# A nanobody against an NTF2 family protein, one substitution at a time

The target is a nuclear transport factor 2 (NTF2) family protein from Acidimicrobiia, possibly just one domain of it. The site combines helices, strands and loops, with hydrophobic side chains lying among charged ones.

Target sequence: MSPGDVVRSYLAAFASGDADLIASHVADDFENDHASALGESSTGRTEYIGRLPGFLESLPGLRYDVERLIVEADQVAVAYRLVAMSDKHPVDLRGAMLLDVDDGLIVRRTDYWDSLTVLRQTGKA

Starting nanobody: EVQLLESGGGLVQPGGSLRLSCAASGRPLSDFVTAWFRQAPGKERELVSEILYDGTTNYADSVKGRFTISRDNSKNTLYLQMNSLKPEDTAVYYCNAVKIGPGYYGDYWGQGTLVTVSS

Numbering is sequential along each chain and follows no antibody scheme. At the start, the binder's CDR1 reaches the target's E40 and K124, CDR2 lies against L38, L119 and K124, and CDR3 covers the middle of the site.

All structures and binding outcomes here are computed, and none has been measured. Each round is compared with the working design, the best one up to that point.

## The CDR3 tip and the CDR1 arginine

Round 1 is P102→D, and by the model the nanobody is far less likely to bind. The binder's proline sits at the tip of CDR3, against the target's L82, W113 and V118. The variant cannot be placed reliably, so its contacts are unknown, but a charge is probably costly in such hydrophobic surroundings.

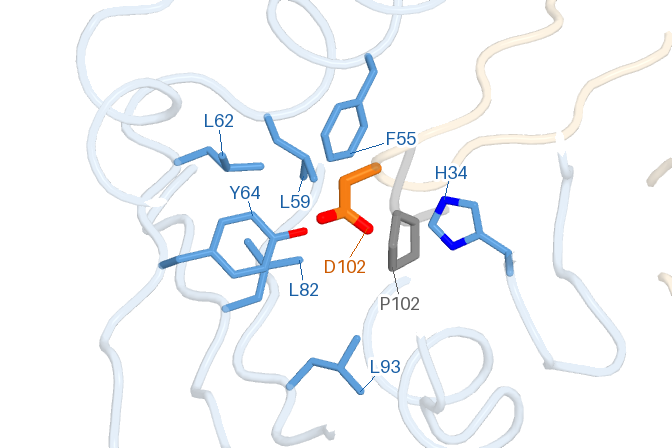
P102→D overlaid on the earlier pose near the target's F55, L82 and L93, with the old side chain gray, the new one orange and target residues blue. Dashes in these pictures mark polar contacts in a single prediction; the text counts only contacts that most of the models share.

In round 2, R27→I in CDR1 also makes predicted binding much less likely. The arginine forms a salt bridge with the target's E40. Isoleucine has no charge to offer the glutamate, and no dependable binding mode emerges.

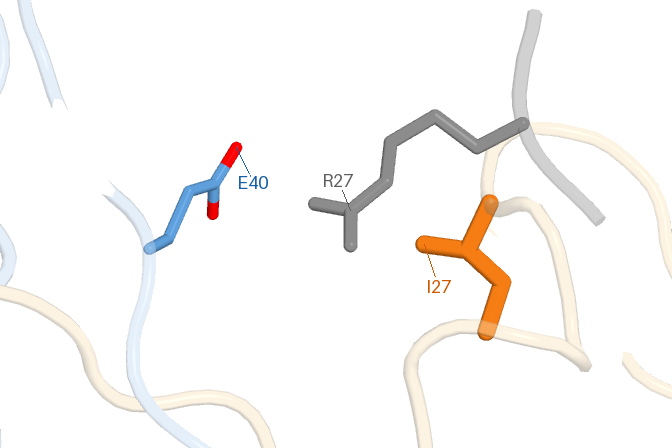
R27→I beside the target's E40.

Round 3 tries P102→F, which the model rates less likely to bind, though the drop is smaller than with aspartate. Phenylalanine matches the hydrophobic character of the target's L82 and W113, yet its pose is uncertain too. Proline's compact shape, or its restraint on the backbone, may matter as well.

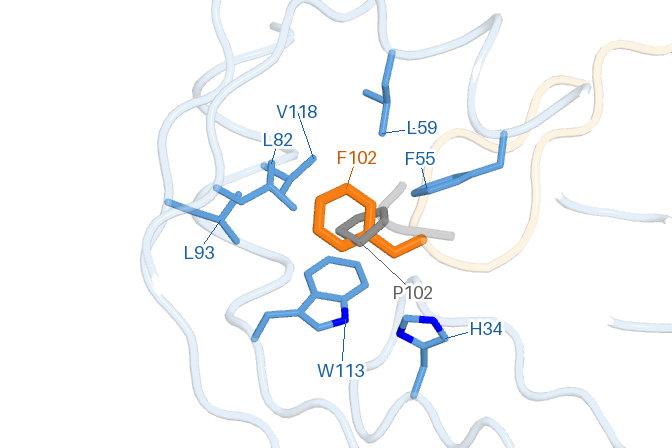
P102→F among the target's F55, L82, L93, W113 and V118.

With P102→Q in round 4, the computed likelihood of binding falls sharply. The model finds no convincing arrangement to replace the proline's nonpolar contacts. Glutamine is neutral, so charge alone seems not to be the problem at this position.

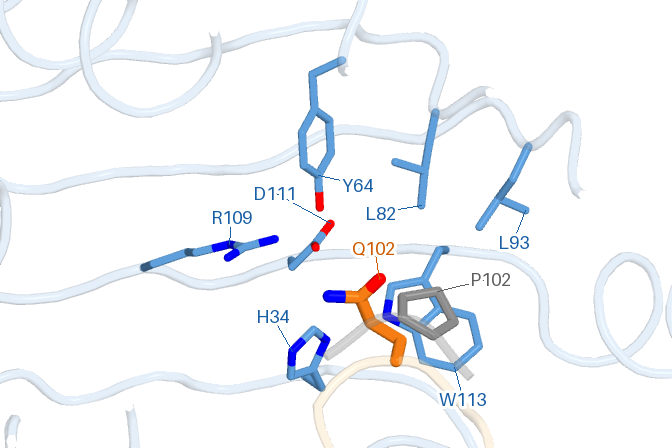
P102→Q superimposed on the earlier pose, near the target's H34, Y64, L82 and W113.

## The tyrosines and neighboring loop contacts

Round 5, Y104→H, gives a binder much less likely to bind, by the model. This CDR3 tyrosine rests against the target's E40 and R51, whose long side chains offer surface to a flat ring. The variant's placement is unresolved, and histidine may be too small to cover the same area.

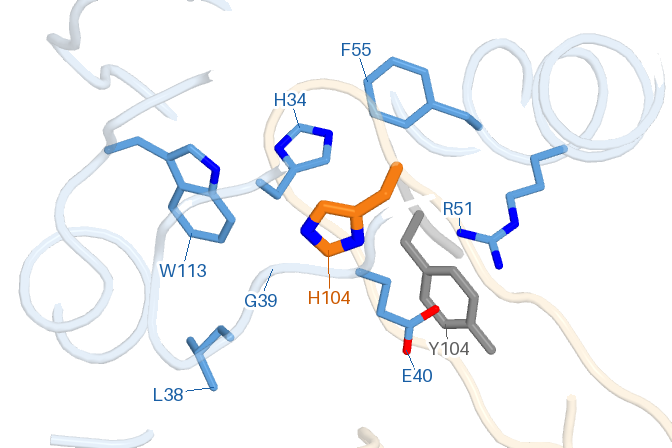
Y104→H with the target's H34, E40, R51 and F55.

Next door, Y105→L in round 6 makes binding far less likely in the prediction. The tyrosine lies along a target helix at G54 and S58. Glycine leaves a shallow patch that plausibly suits a ring better than a branched side chain, although the leucine variant gives no trustworthy structure to inspect.

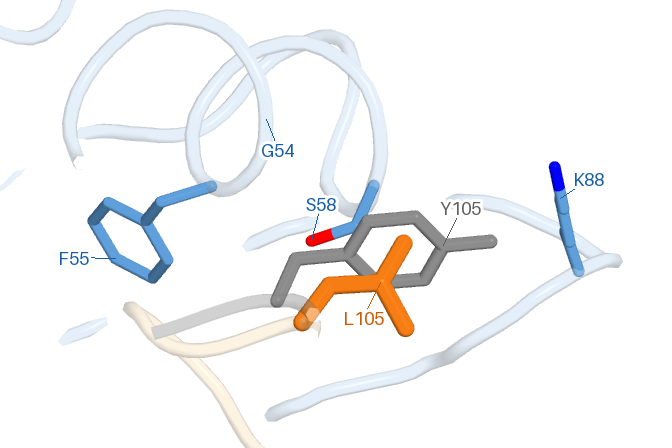
Y105→L laid onto the earlier pose beside the target's G54, F55 and S58.

Round 7 makes Y53→L in CDR2, and the model again finds binding much less likely. The tyrosine spans the target's L38, L119 and K124. Leucine is hydrophobic but shorter, so it may fail to bridge them; where this variant would sit is unclear.

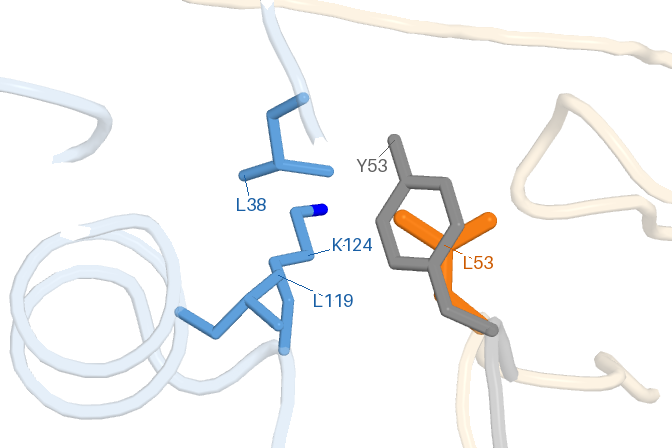
Y53→L near the target's L38, L119 and K124.

For P102→W in round 8, the predicted chance of binding drops steeply, with no settled pose. Tryptophan may be too bulky for the space by the target's L82, W113 and V118. Taken together, the polar and aromatic replacements suggest that this spot prefers something compact and nonpolar.

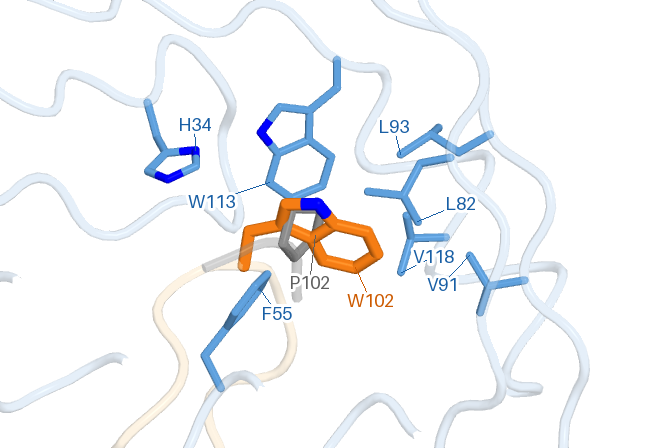
P102→W surrounded by the target's F55, L82, L93, W113 and V118.

Round 9 is R27→K, which is far less likely to bind, by the model. Lysine keeps the positive charge that pairs with the target's E40, but the complex is not predicted with confidence. Arginine's extra reach and broad guanidinium group may count for as much as its charge.

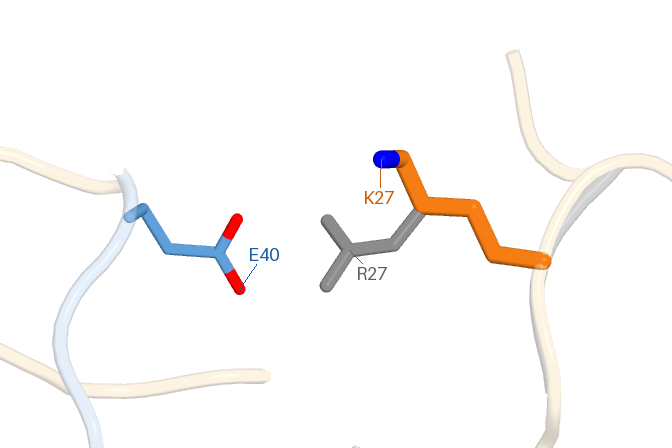
R27→K overlaid on the earlier pose next to the target's E40.

## CDR3 and the target's strands

In round 10, G103→D is predicted to bind much more tightly. The glycine only grazes the target's H34, R51 and F55. Aspartate hydrogen-bonds to N32 and H34, nestles against H34 and forms a salt bridge with R109. These strand residues appear to provide the partners a carboxylate needs when it gives up its water.

The rest of the binder adjusts: I100 comes against the target's L59 and T122, while P102 leaves V118 and E50 loses its salt bridge to K124. G103→D joins the working design.

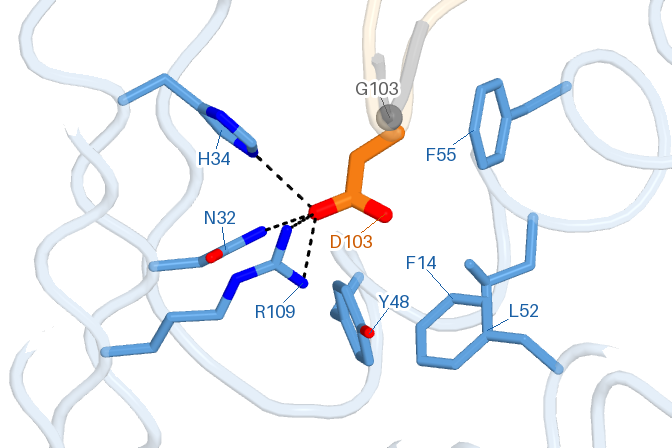
G103→D with the target's N32, H34, Y48, F55 and R109.

## The target's C-terminal end and the E40 loop

Round 11, L52→I in CDR2, is predicted to bind about as tightly as the working design. Leucine touches the target's K124 and A125, whereas isoleucine touches only K124. The A125 contact seems to contribute little, and the leucine stays.

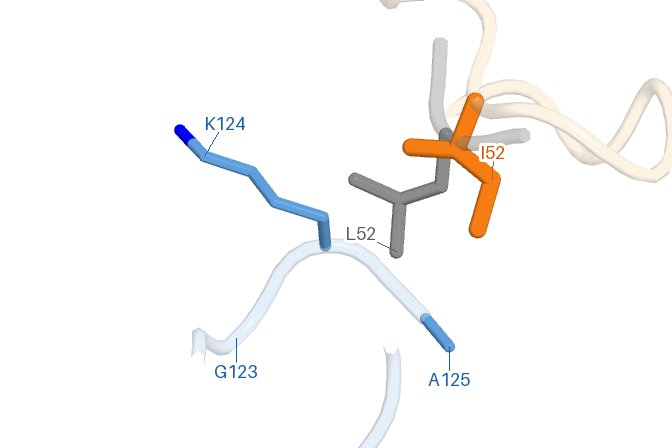
L52→I beside the target's G123, K124 and A125.

With K99→Q in round 12, the model considers binding far less likely. This CDR3 lysine hydrogen-bonds to the backbone of the target's L38, lies against L38 and E40, and forms a salt bridge with E40. Glutamine can donate a hydrogen bond but is shorter and uncharged. Either difference could matter, and no reliable pose is available to separate them.

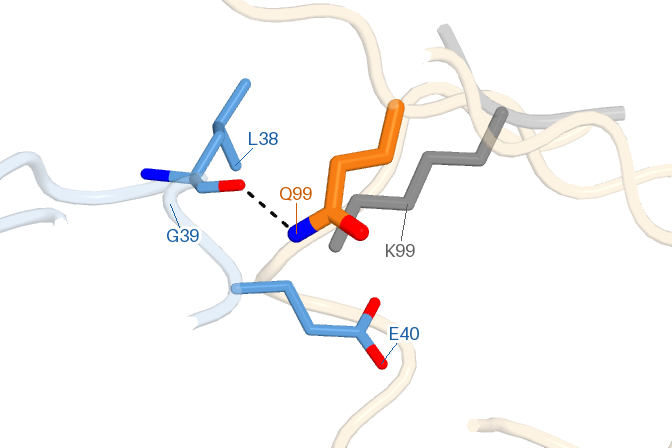
K99→Q at the target's L38, G39 and E40.

Round 13 introduces V98→Y near the base of CDR3, and the result is predicted to bind more tightly. Valine hardly reaches the target's K124, while tyrosine rests against it, and the salt bridge from the binder's E50 to K124 returns. The ring may steady the flexible lysine by covering its hydrocarbon stem. V98→Y is carried forward alongside G103→D.

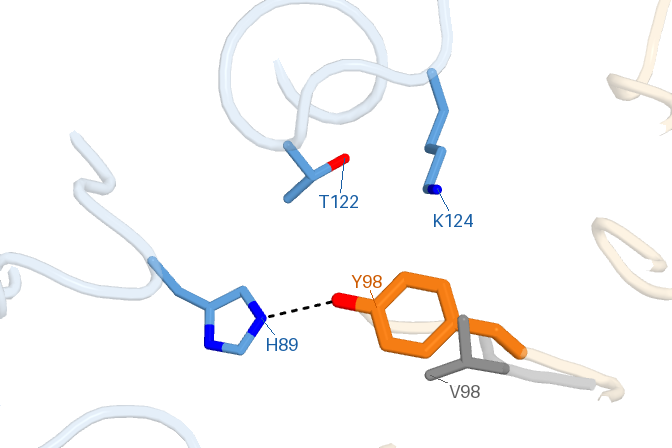
V98→Y near the target's H89, T122 and K124.

The I100→N variant of round 14 is predicted to bind much more weakly. Isoleucine contacts the target's L59 and T122; asparagine instead hydrogen-bonds to S58 and S86. Elsewhere, the binder's Y98 hydrogen-bonds to D87, Y53 meets K124 and P102 meets V118. However, Y98 and E50 both let go of K124, and D103 loses its bond to N32. The new contacts apparently cannot repay the lost hydrophobic fit and the accompanying shifts.

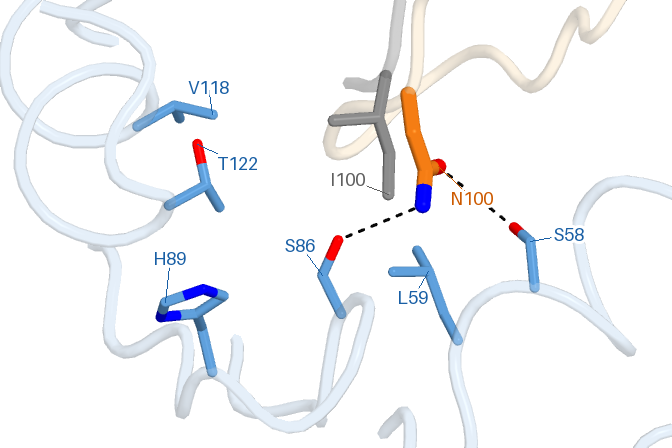
I100→N among the target's S58, L59, S86 and T122.

Round 15 tries I100→S, and this too is predicted to bind far more weakly. Serine gives up the target's L59 and T122 and only brushes S58 and S86. The binder's V33 and E50 lose K124, and D103 trades N32 for W113 and the E40 backbone, while P102 regains V118. Both polar replacements disturb distant contacts, suggesting that isoleucine helps seat the whole loop.

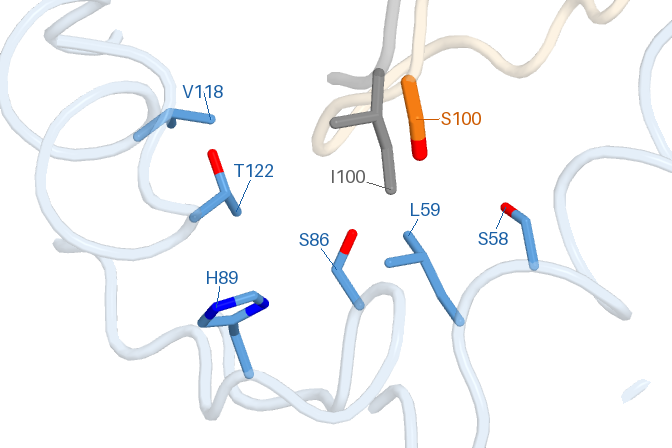
I100→S with the target's S58, L59, S86 and T122.

## The R51–S58 helix and E40

In round 16, Y105→I is predicted to bind much more weakly. Isoleucine keeps the contact with the target's G54 but loses S58. Together with the earlier leucine result, this suggests that tyrosine's long, flat side chain covers the helix in a way branched ones cannot.

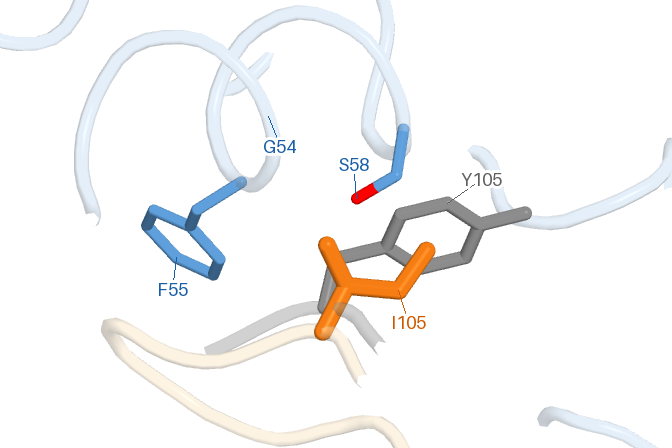
Y105→I against the target's G54, F55 and S58.

Round 17 repeats R27→K, now with Y98 and D103 present, and it is predicted to bind far more weakly. This time a structure can be inspected. Lysine keeps the salt bridge to the target's E40 but sits close to the positive R51, while the binder's D31 ends up near the negative E40. These like-charge encounters may explain the loss, and they fit the idea that placement of the charge matters.

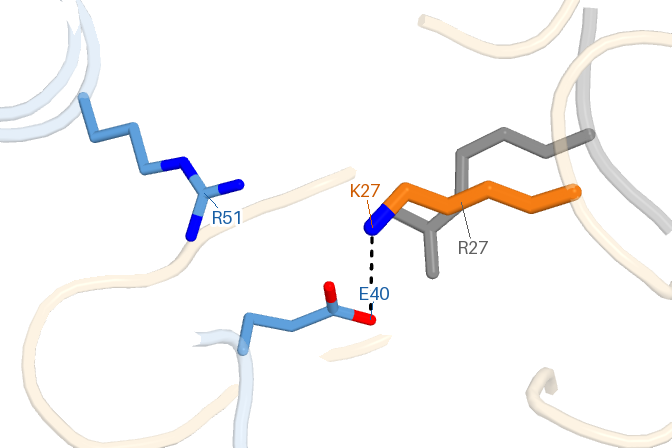
R27→K with the target's E40 and R51.

Y104→L in round 18 leaves the nanobody much less likely to bind, by the model. The tyrosine lies against the target's E40 and R51, and the leucine variant cannot be positioned with any certainty. Since neither histidine nor leucine stands in for it, tyrosine's combination of size, ring and hydroxyl probably matters.

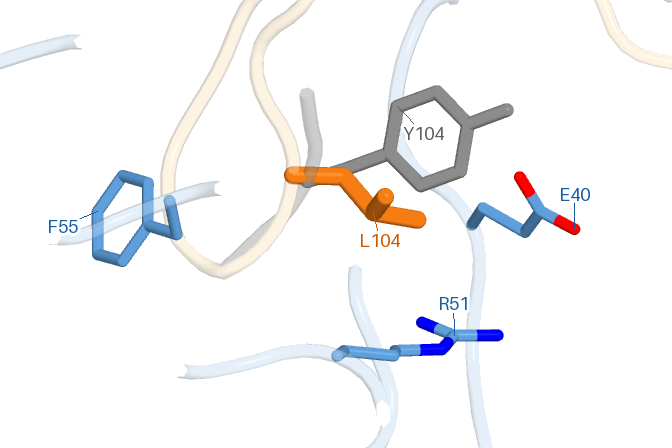
Y104→L near the target's E40, R51 and F55.

## The whole interface

The best design overall carries G103→D and V98→Y. It is predicted to bind much more tightly than the starting nanobody, and its interface is modelled with confidence.

Final nanobody: EVQLLESGGGLVQPGGSLRLSCAASGRPLSDFVTAWFRQAPGKERELVSEILYDGTTNYADSVKGRFTISRDNSKNTLYLQMNSLKPEDTAVYYCNAYKIGPDYYGDYWGQGTLVTVSS

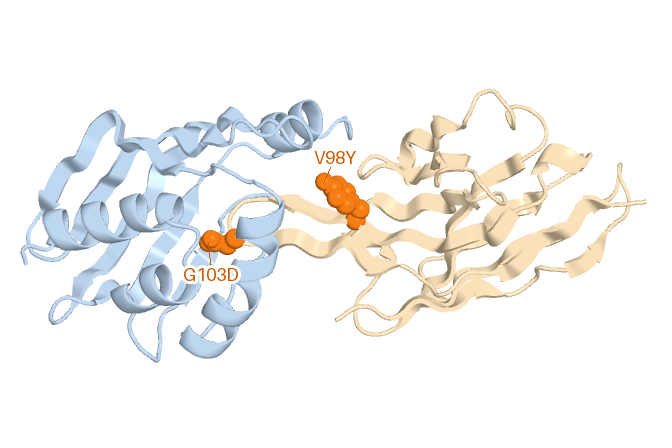
The whole final complex, with the target pale blue, the binder pale orange and the side chains that differ from the start as orange spheres.

The predictions favor a CDR3 that matches each patch it covers. Binder position 103 wants an aspartate facing the target's N32, H34 and R109. Its neighbor at 102 wants compact, nonpolar proline against L82, L93 and W113, and position 100 wants a hydrophobic side chain such as isoleucine against L59 and T122.

Around that center, the model prefers tyrosines at binder positions 53, 98, 104 and 105. These lie, respectively, against the target's L38 and L119, against K124, against E40 and R51, and along G54 and S58. The target's E40 is best served by arginine at 27 and lysine at 99, while its K124 pairs with the binder's E50. Position 52 accepts either leucine or isoleucine.

The computed results argue against polar side chains at 100 or 102, bulky rings at 102 and smaller replacements for the tyrosines. They also disfavor removing the positive charge at 27 or 99, and even exchanging arginine for lysine at 27.